# A nanobody against an RCK C-terminal domain-containing protein

The target was an RCK C-terminal domain-containing protein from a Clostridiales bacterium.

Target sequence: MKNNKKAEEESESSGKIIIEVPVCADSQIDNKMLKDIKLPENCLVVSIKRGNKEIIPRGNVLIKSGDILILLVNEKEEALMKERLLNMTGKPII

Starting nanobody, numbered sequentially along the chain: QVQLQESGGGLVQAGGSLRLSCAASGSSISDKYAGWYRQAPGKQREFVAISDSSFGVAAGSVKGRFTISRDNAKNTVYLQMNSLEPEDTAVYYCNVRENYDIYWGQGTQVTVSA

This is the structural model for those sequences.
């Protein structure tokens, strides 16, 4: 197979990815407004899943346990960023 | 204060393609996140794609079919939609993030017929 041209397109998609991080009860961010939490640099909440609903992440949205944060992060920092975010949301690895 | 105007929506048959445009004015988008959300009848507005100055990412449900891009010199964000399906029928909204404020366009209707 001679599809060397496809390798050029990977650079546009390799910079950022979407990850999902659940919010646990009694976490650092439970019951705080999105604008009041201190997320790591170079990440952005693009959506919040709450049950079957999707919530627009305005600054005055109150984060609640059971939410799933949908975040944009740098691909090269995925593992480190996921660890830092999970520490803020209180989901231990069991 | 940024103002956003979407265009490019319309009626298309399943399997077809559309390219949406979002022209920004009043403020440069070159250093801002800009993106696309959509709202189908009877549903809540949902995330479709977002980009920073260099890279864009689409939601998992449309990954591989939709691509966000931008032209900072034209202060414009694009959404290329391929392999369209009837469930993609929605009003598509452009947005720009400034701190914790989200600015929206008026939306453009996309209708995908079977």
């Amino acid at each position: 197979m001679k599809n060397n041209k496809k390798a050029e397109e990977e650079s546009e998609s390799s910079g950022k990815i979407i990850i999902e991080v659940p919010v646990c009860a009694d976490s650092q961010i439970d019951n705080k407004m999105l604008k009041d939490i201190k997320l790591p640099e170079n990440c952005l909440v693009v959506s919040i899943k709450r049950g079957n609903k999707e919530i627009i992440p305005r600054g005055n949205v109150l984060i609640k346990s059971g939410d799933i944060l949908i975040l944009l992060v740098n691909e090269k920092e995925e593992a480190l960023m996921k660890e830092r975010l999970l520490n803020m949301t209180g989901k231990p690895i069991i | 204060q940024v103002q956003l105007q979407e265009s490019g929506g319309g009626l298309v048959q399943a399997g077809g393609s559309l390219r949406l445009s979002c022209a920004a004015s009043g403020s440069s988008i070159s250093d801002k996140y800009a993106g696309w959300y959509r709202q189908a009848p009877g549903k809540q507005r949902e995330f479709v794609a977002i980009s920073d100055s260099s890279f864009g990412v689409a939601a998992g449900s449309v990954k591989g079919r939709f691509t966000i891009s931008r032209d900072n010199a034209k202060n414009t964000v694009y959404l290329q939609m391929n392999s369209l399906e009837p469930e993609d029928t929605a009003v598509y909204y452009c947005n720009v993030r400034e701190n914790y404020d989200i600015y929206w366009g008026q939306g453009t209707q996309v209708t995908v017929s079977a």

All structures and outcomes described here were predicted computationally, and none was verified by experiment.

## 1. V57M

Carrying V57M, the binder was predicted to bind less well than the starting design, which remained the running best. In CDR2, V57 had rested against target K16, I18 and L72. Methionine kept I18 and reached I17 but left the other two. Binder F55 picked up target L72, while binder F47 lost target V46 and binder I50 lost L72. The longer side chain probably disturbed the neighbouring hydrophobic packing.

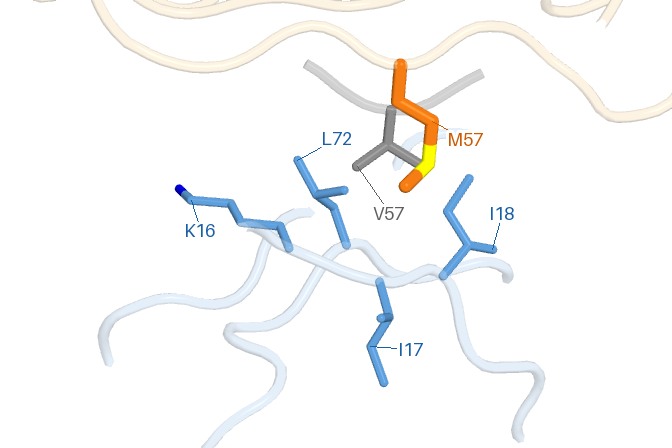
V57M beside target K16, I17, I18 and L72, with the old side chain gray, the new one orange and target residues blue. Here and below, any dashes link polar atoms that lie close in one sampled model; the description keeps to bonds found in a majority of the models.

## 2. V57A

In this model, V57A appeared to leave the binder better at binding, and the mutant became the running best. Alanine gave up target L72 but lay along the strand formed by K16, I17 and I18. Elsewhere, binder K63 met target E12, and binder R45 left target I56. A lone methyl group may have let CDR2 sit more comfortably against the strand than branched valine had.

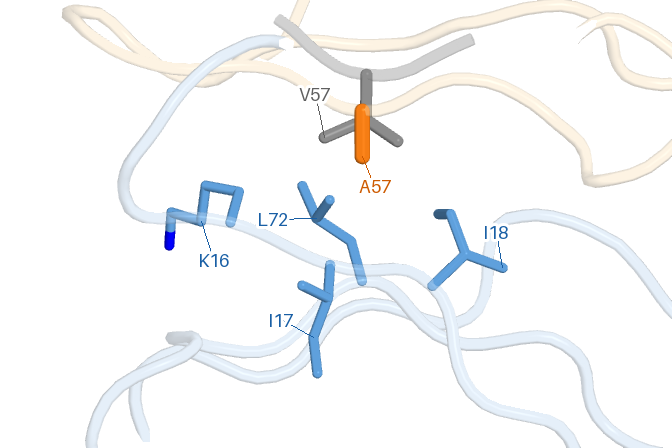
V57A with target K16, I17, I18 and L72.

## 3. A57G

Against the running best, A57G likely lost on binding, so alanine stayed. Glycine only grazed target K16 and L72. Binder I50, K63 and Y100 also lost their respective contacts with target V46, E12 and L34. Removing the methyl group presumably sacrificed useful packing and loosened the backbone, suggesting that this position needed a small side chain rather than none.

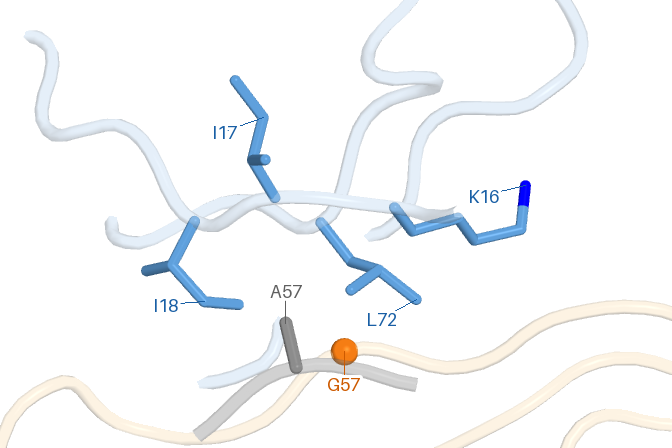
A57G with target K16, I17, I18 and L72.

## 4. Y33L

With Y33L, predicted binding fell far below that of the running best, and tyrosine was kept. Y33, in CDR1, had lain against target L44 and L72, where a broad ring could cover both leucines. The mutant could not be placed on the target with confidence, so there were no reliable new contacts to inspect. Being hydrophobic was apparently not enough here.

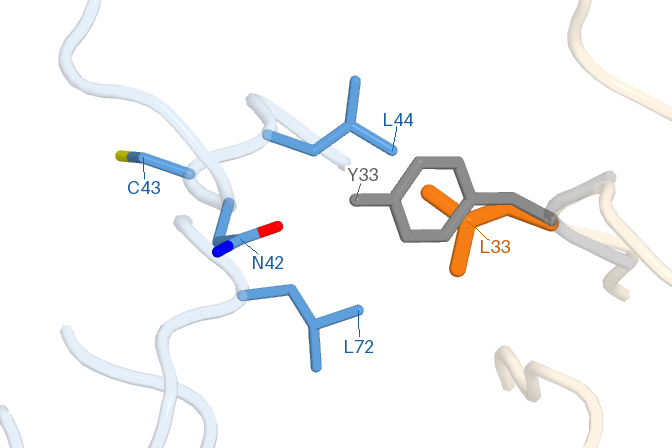
Y33L with target N42, C43, L44 and L72.

## 5. I102L

I102L appeared to improve binding in the model and joined V57A in the running best. Both isomers at this CDR3 position packed against target P57 and R58. Binder R45 regained target I56, while binder K63 let go of target E12. Moving the branch away from the backbone may have eased the fit against this target loop, although the contacts alone did not explain the gain.

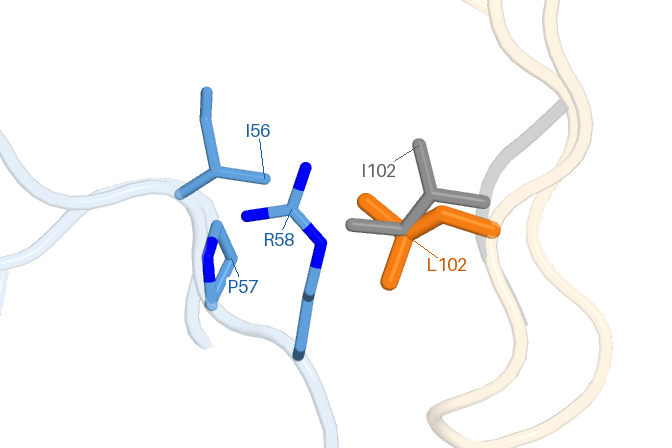
I102L with target I56, P57 and R58.

## 6. I50L

I50L likely tied with the running best on binding and was not carried forward. In CDR2, I50 had touched target V46 and L72, whereas leucine touched only V46. The contact with L72 therefore seemed dispensable, perhaps because binder Y33 still covered that residue and leucine offered V46 a similarly nonpolar partner.

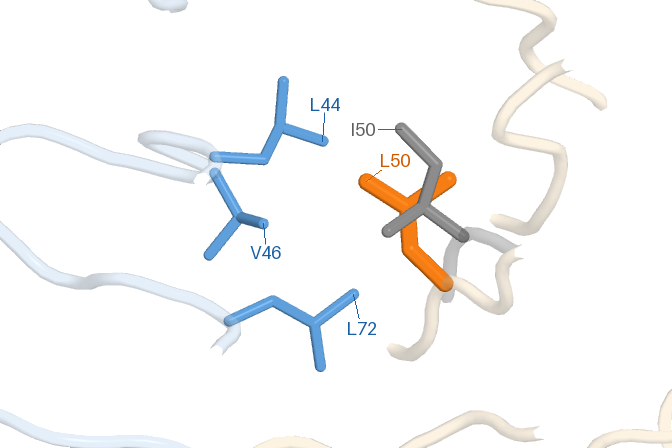
I50L with target L44, V46 and L72.

## 7. D52G

Carrying D52G, the binder was predicted to be severely impaired, and aspartate stayed. This CDR2 residue had packed against target K16 and formed a salt bridge with it. Glycine made no lasting contact with the target. Binder A57 also lost target I17, though binder F55 gained target L72. The missing charge pair was the most obvious explanation, but glycine may also have made the loop too flexible.

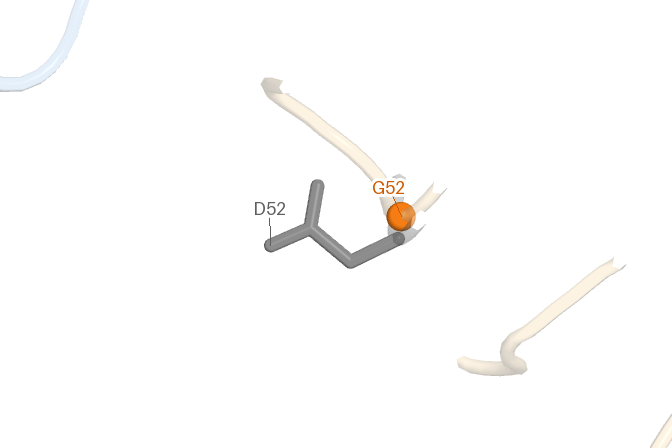
D52G, with the old binder laid onto the new pose and no target residue near enough to be drawn.

## 8. Y100F

In the model, Y100F left the binder about as good at binding as the running best, so tyrosine was retained. Y100, in CDR3, had packed against target L34, K35 and G59, with a main-chain hydrogen bond to the G59 backbone. Phenylalanine kept the packing on K35 and G59 but lost L34 and that bond, and binder F55 left target K16. In this setting the hydroxyl had no hydrogen-bonding partner on the target, which may explain why it was expendable.

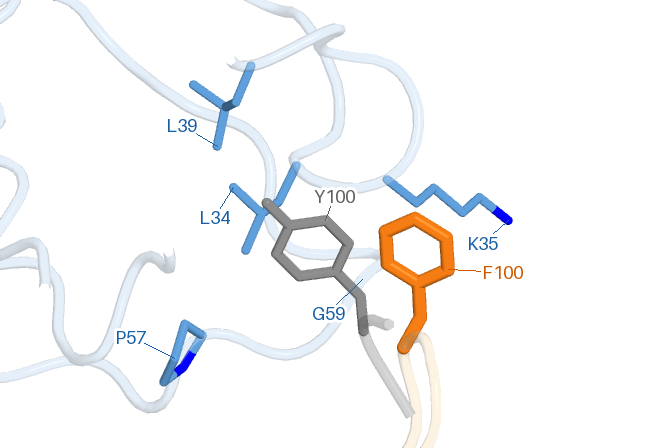
Y100F with target L34, K35, L39, P57 and G59.

## 9. Y33L

Y33L, now in a binder that also carried I102L, likely lost to the running best by a wide margin and was dropped. Once again, replacing the ring that covered target L44 and L72 left no trustworthy binding arrangement. The improvement in CDR3 evidently could not make up for this change in CDR1.

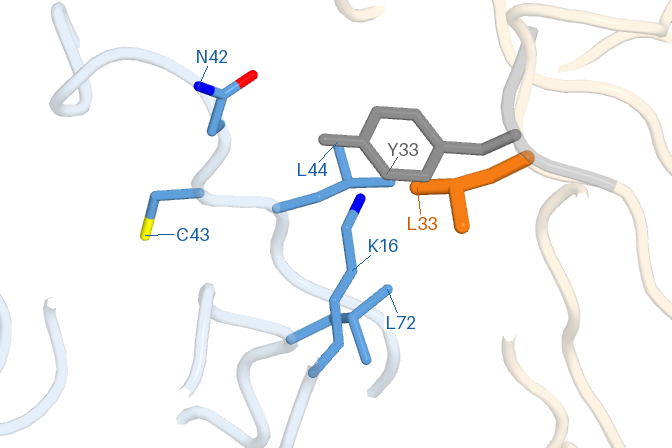
Y33L with target K16, N42, C43, L44 and L72.

## 10. R97N

With R97N, the binder was predicted to bind better, and this mutant became the running best. R97, in CDR3, had packed against target L44 and hydrogen-bonded to the backbone of target V45. Asparagine kept only the L44 contact.

The more telling change was at binder Y100. It gave up its packing on target K35 and G59, settled against L39 and L44, and took over the hydrogen bond to the V45 backbone. Shortening residue 97 seemed to have made room for the tyrosine, whose ring could cover a hydrophobic patch while its hydroxyl satisfied the backbone group that arginine had released.

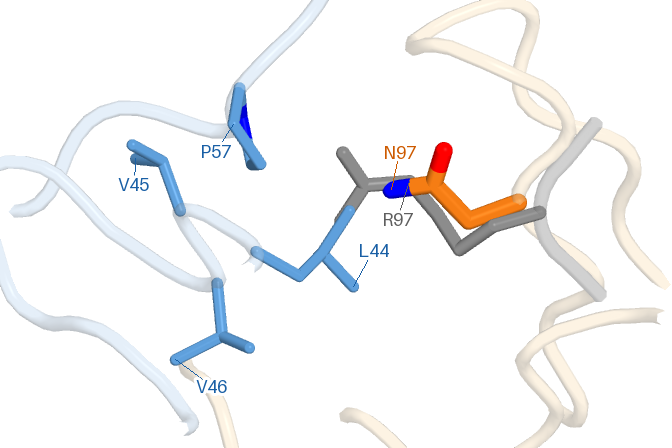
R97N with target L44, V45, V46 and P57.

## 11. Y33D

Y33D appeared to leave the modelled binder worse at binding, and tyrosine stayed. Aspartate still touched target L44 but no longer reached L72, and binder N97 lost its own contact with L44. A short, charged side chain was probably a poor cover for the two leucines, since shielding a carboxylate from water is costly without a polar partner.

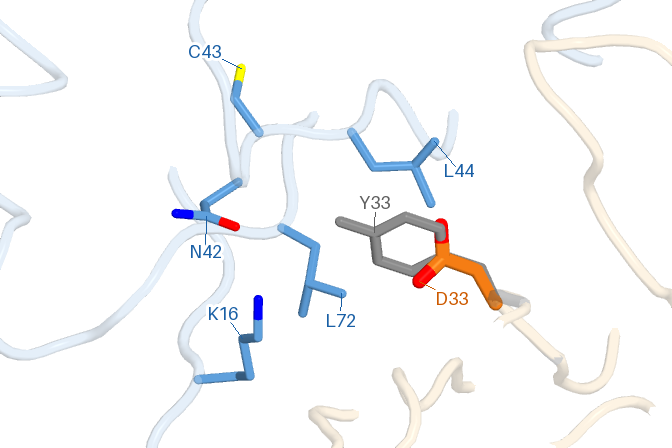
Y33D with target K16, N42, C43, L44 and L72.

## 12. Y100F

Against the running best, which now included R97N, Y100F likely lost on binding and was not kept. Phenylalanine retained target L34 and the main-chain bond to G59, but exchanged L39, L44 and V45 for packing on K35 and G59. The hydrogen bond to V45 disappeared, binder N97 left target L44, and binder L102 left target P57.

The same replacement had been neutral in mutant 8. The hydroxyl apparently mattered only once it had a partner, and without it the ring returned to its earlier neighbours.

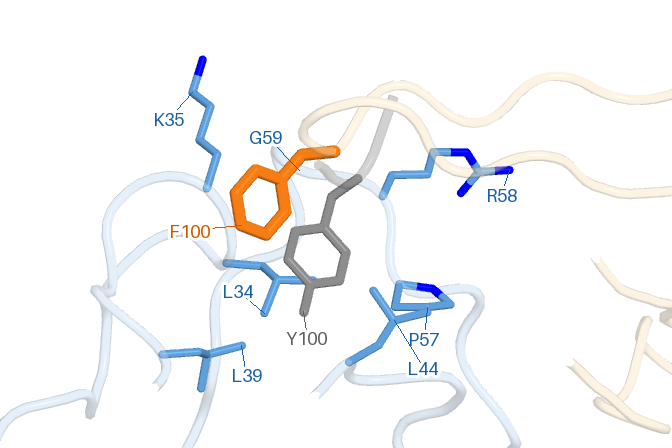
Y100F with target L34, K35, L39, L44, P57, R58 and G59.

## 13. Y33K

Carrying Y33K, the binder was predicted to bind less well than the running best, which was retained. Lysine touched target L44 and L72 just as tyrosine had, so the contacts did not account for the loss. A flexible chain may have been a poor substitute for a flat, rigid ring. That would fit all the replacements here, though not explain why leucine fared worse than the charged residues.

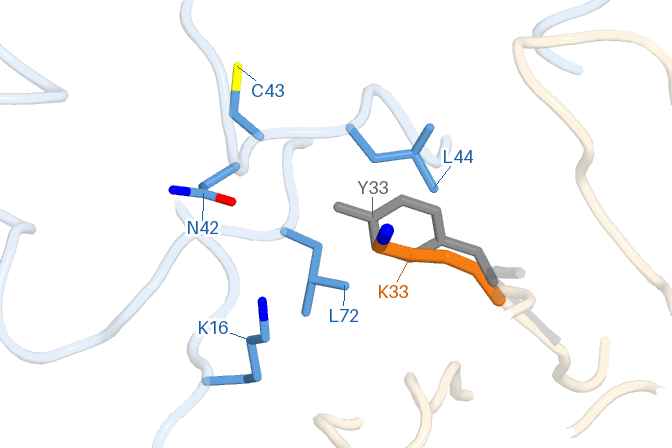
Y33K with target K16, N42, C43, L44 and L72.

## 14. Y100W

In this model, Y100W appeared to weaken binding, and it was set aside. Tryptophan kept target L34, L39 and L44 and added packing on K35 and G59. However, it lost V45 and the hydrogen bonds to both V45 and G59. Binder N97 and L102 again parted from target L44 and P57, respectively. A larger aromatic surface seemingly could not compensate for a well-placed hydroxyl.

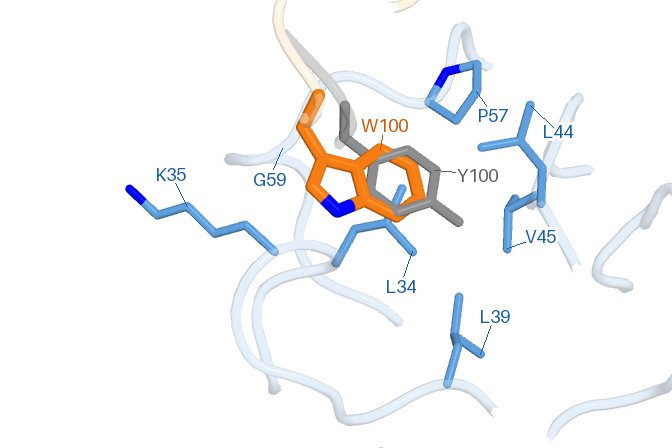
Y100W with target L34, K35, L39, L44, V45, P57 and G59.

## 15. Y100S

Y100S likely lost heavily to the running best on binding, so tyrosine stayed. Serine merely brushed target G59, leaving the hydrophobic patch and both hydrogen bonds behind. The contacts of binder N97 with target L44 and binder L102 with target P57 went too. Serine had a hydroxyl, but presumably lacked both the reach to deliver it to V45 and the bulk to cover the leucines.

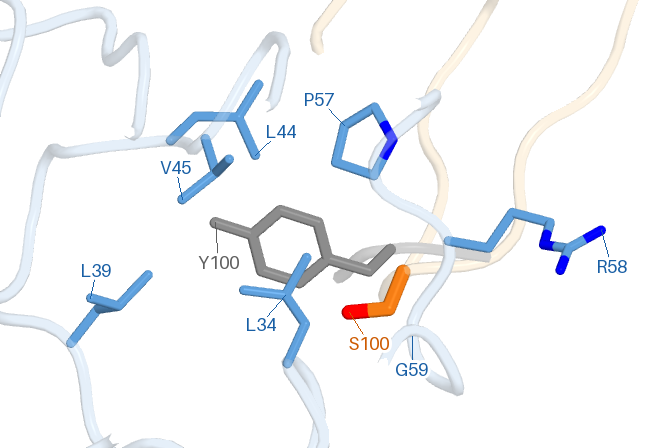
Y100S with target L34, L39, L44, V45, P57, R58 and G59.

## 16. Y100L

With Y100L, predicted binding was poorer than in the running best, and the replacement was dropped. Leucine behaved like phenylalanine, packing against target L34, K35 and G59 and keeping the main-chain bond to G59. It missed L39, L44 and V45, and binder N97 and L102 lost the same contacts as before. Nonpolar bulk seemed to limit the damage relative to serine, but only tyrosine had combined it with a hydrogen bond to V45.

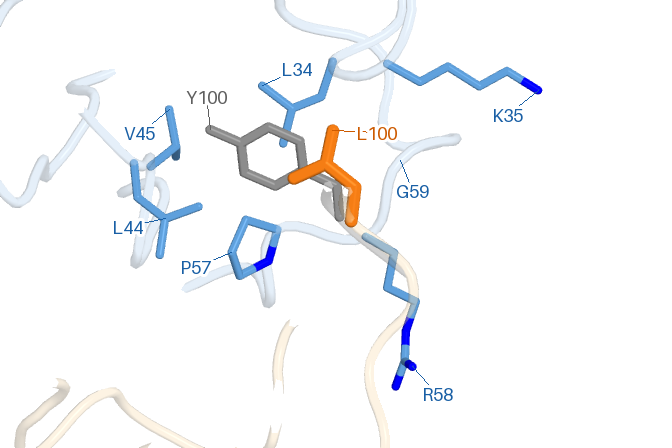
Y100L with target L34, K35, L44, V45, P57, R58 and G59.

## 17. L102M

L102M appeared to leave the modelled binder no better or worse at binding, so leucine was kept. Methionine preserved the packing against target P57 and R58 and extended to I56. The extra contact may have added little because binder Y37, R45 and W104 already surrounded that residue, or it may have been offset by the cost of ordering a more flexible side chain.

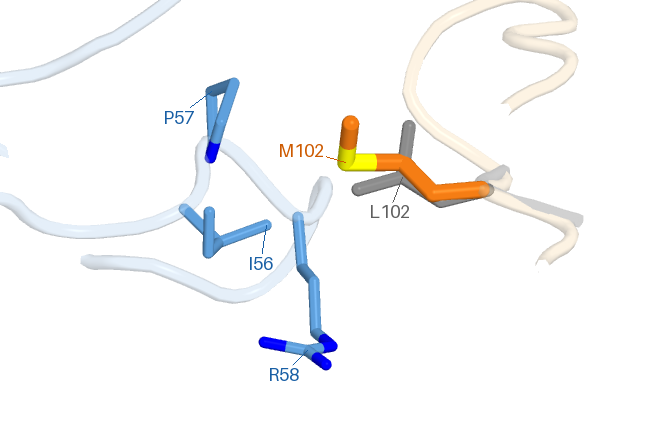
L102M with target I56, P57 and R58.

## The final design and what the target favored

The best design overall was mutant 10, carrying V57A+I102L+R97N. It was predicted to bind far better than the starting nanobody, and its interface was modelled with confidence.

Final sequence: QVQLQESGGGLVQAGGSLRLSCAASGSSISDKYAGWYRQAPGKQREFVAISDSSFGAAAGSVKGRFTISRDNAKNTVYLQMNSLEPEDTAVYYCNVNENYDLYWGQGTQVTVSA

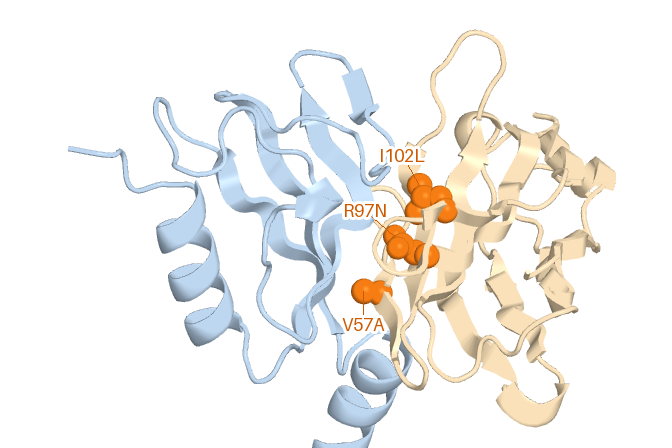
The final complex, with the target pale blue, the binder pale orange and the side chains that differ from the start as orange spheres.

The predictions favored tyrosine at binder position 33, over target L44 and L72, and aspartate at 52, paired with target K16. They also favored tyrosine at 100 together with asparagine at 97. That combination put the ring against target L34, L39 and L44 and the hydroxyl on the V45 backbone.

Elsewhere, size and shape seemed to decide the fit. Alanine suited binder position 57, against the target strand from K16 to I18. Leucine or methionine suited 102, against target P57 and R58, and either isoleucine or leucine served at 50, against target V46.

The binder's framework also carried part of the interface. Y37, R45 and W104 packed around target I56, F47 lay on target I18 and V46, and Y37, Q44 and F47 made hydrogen bonds with target V46 or E54. Binder E46 remained near the like-charged target E54. None of these positions was varied, so their preferences remained unknown.

The predictions argued against glycine at binder position 52 or 57, methionine at 57, and leucine or the charged residues tried at 33. Once N97 was present, they also disfavored every alternative tried at 100, especially serine, which offered neither the reach nor the nonpolar surface of tyrosine.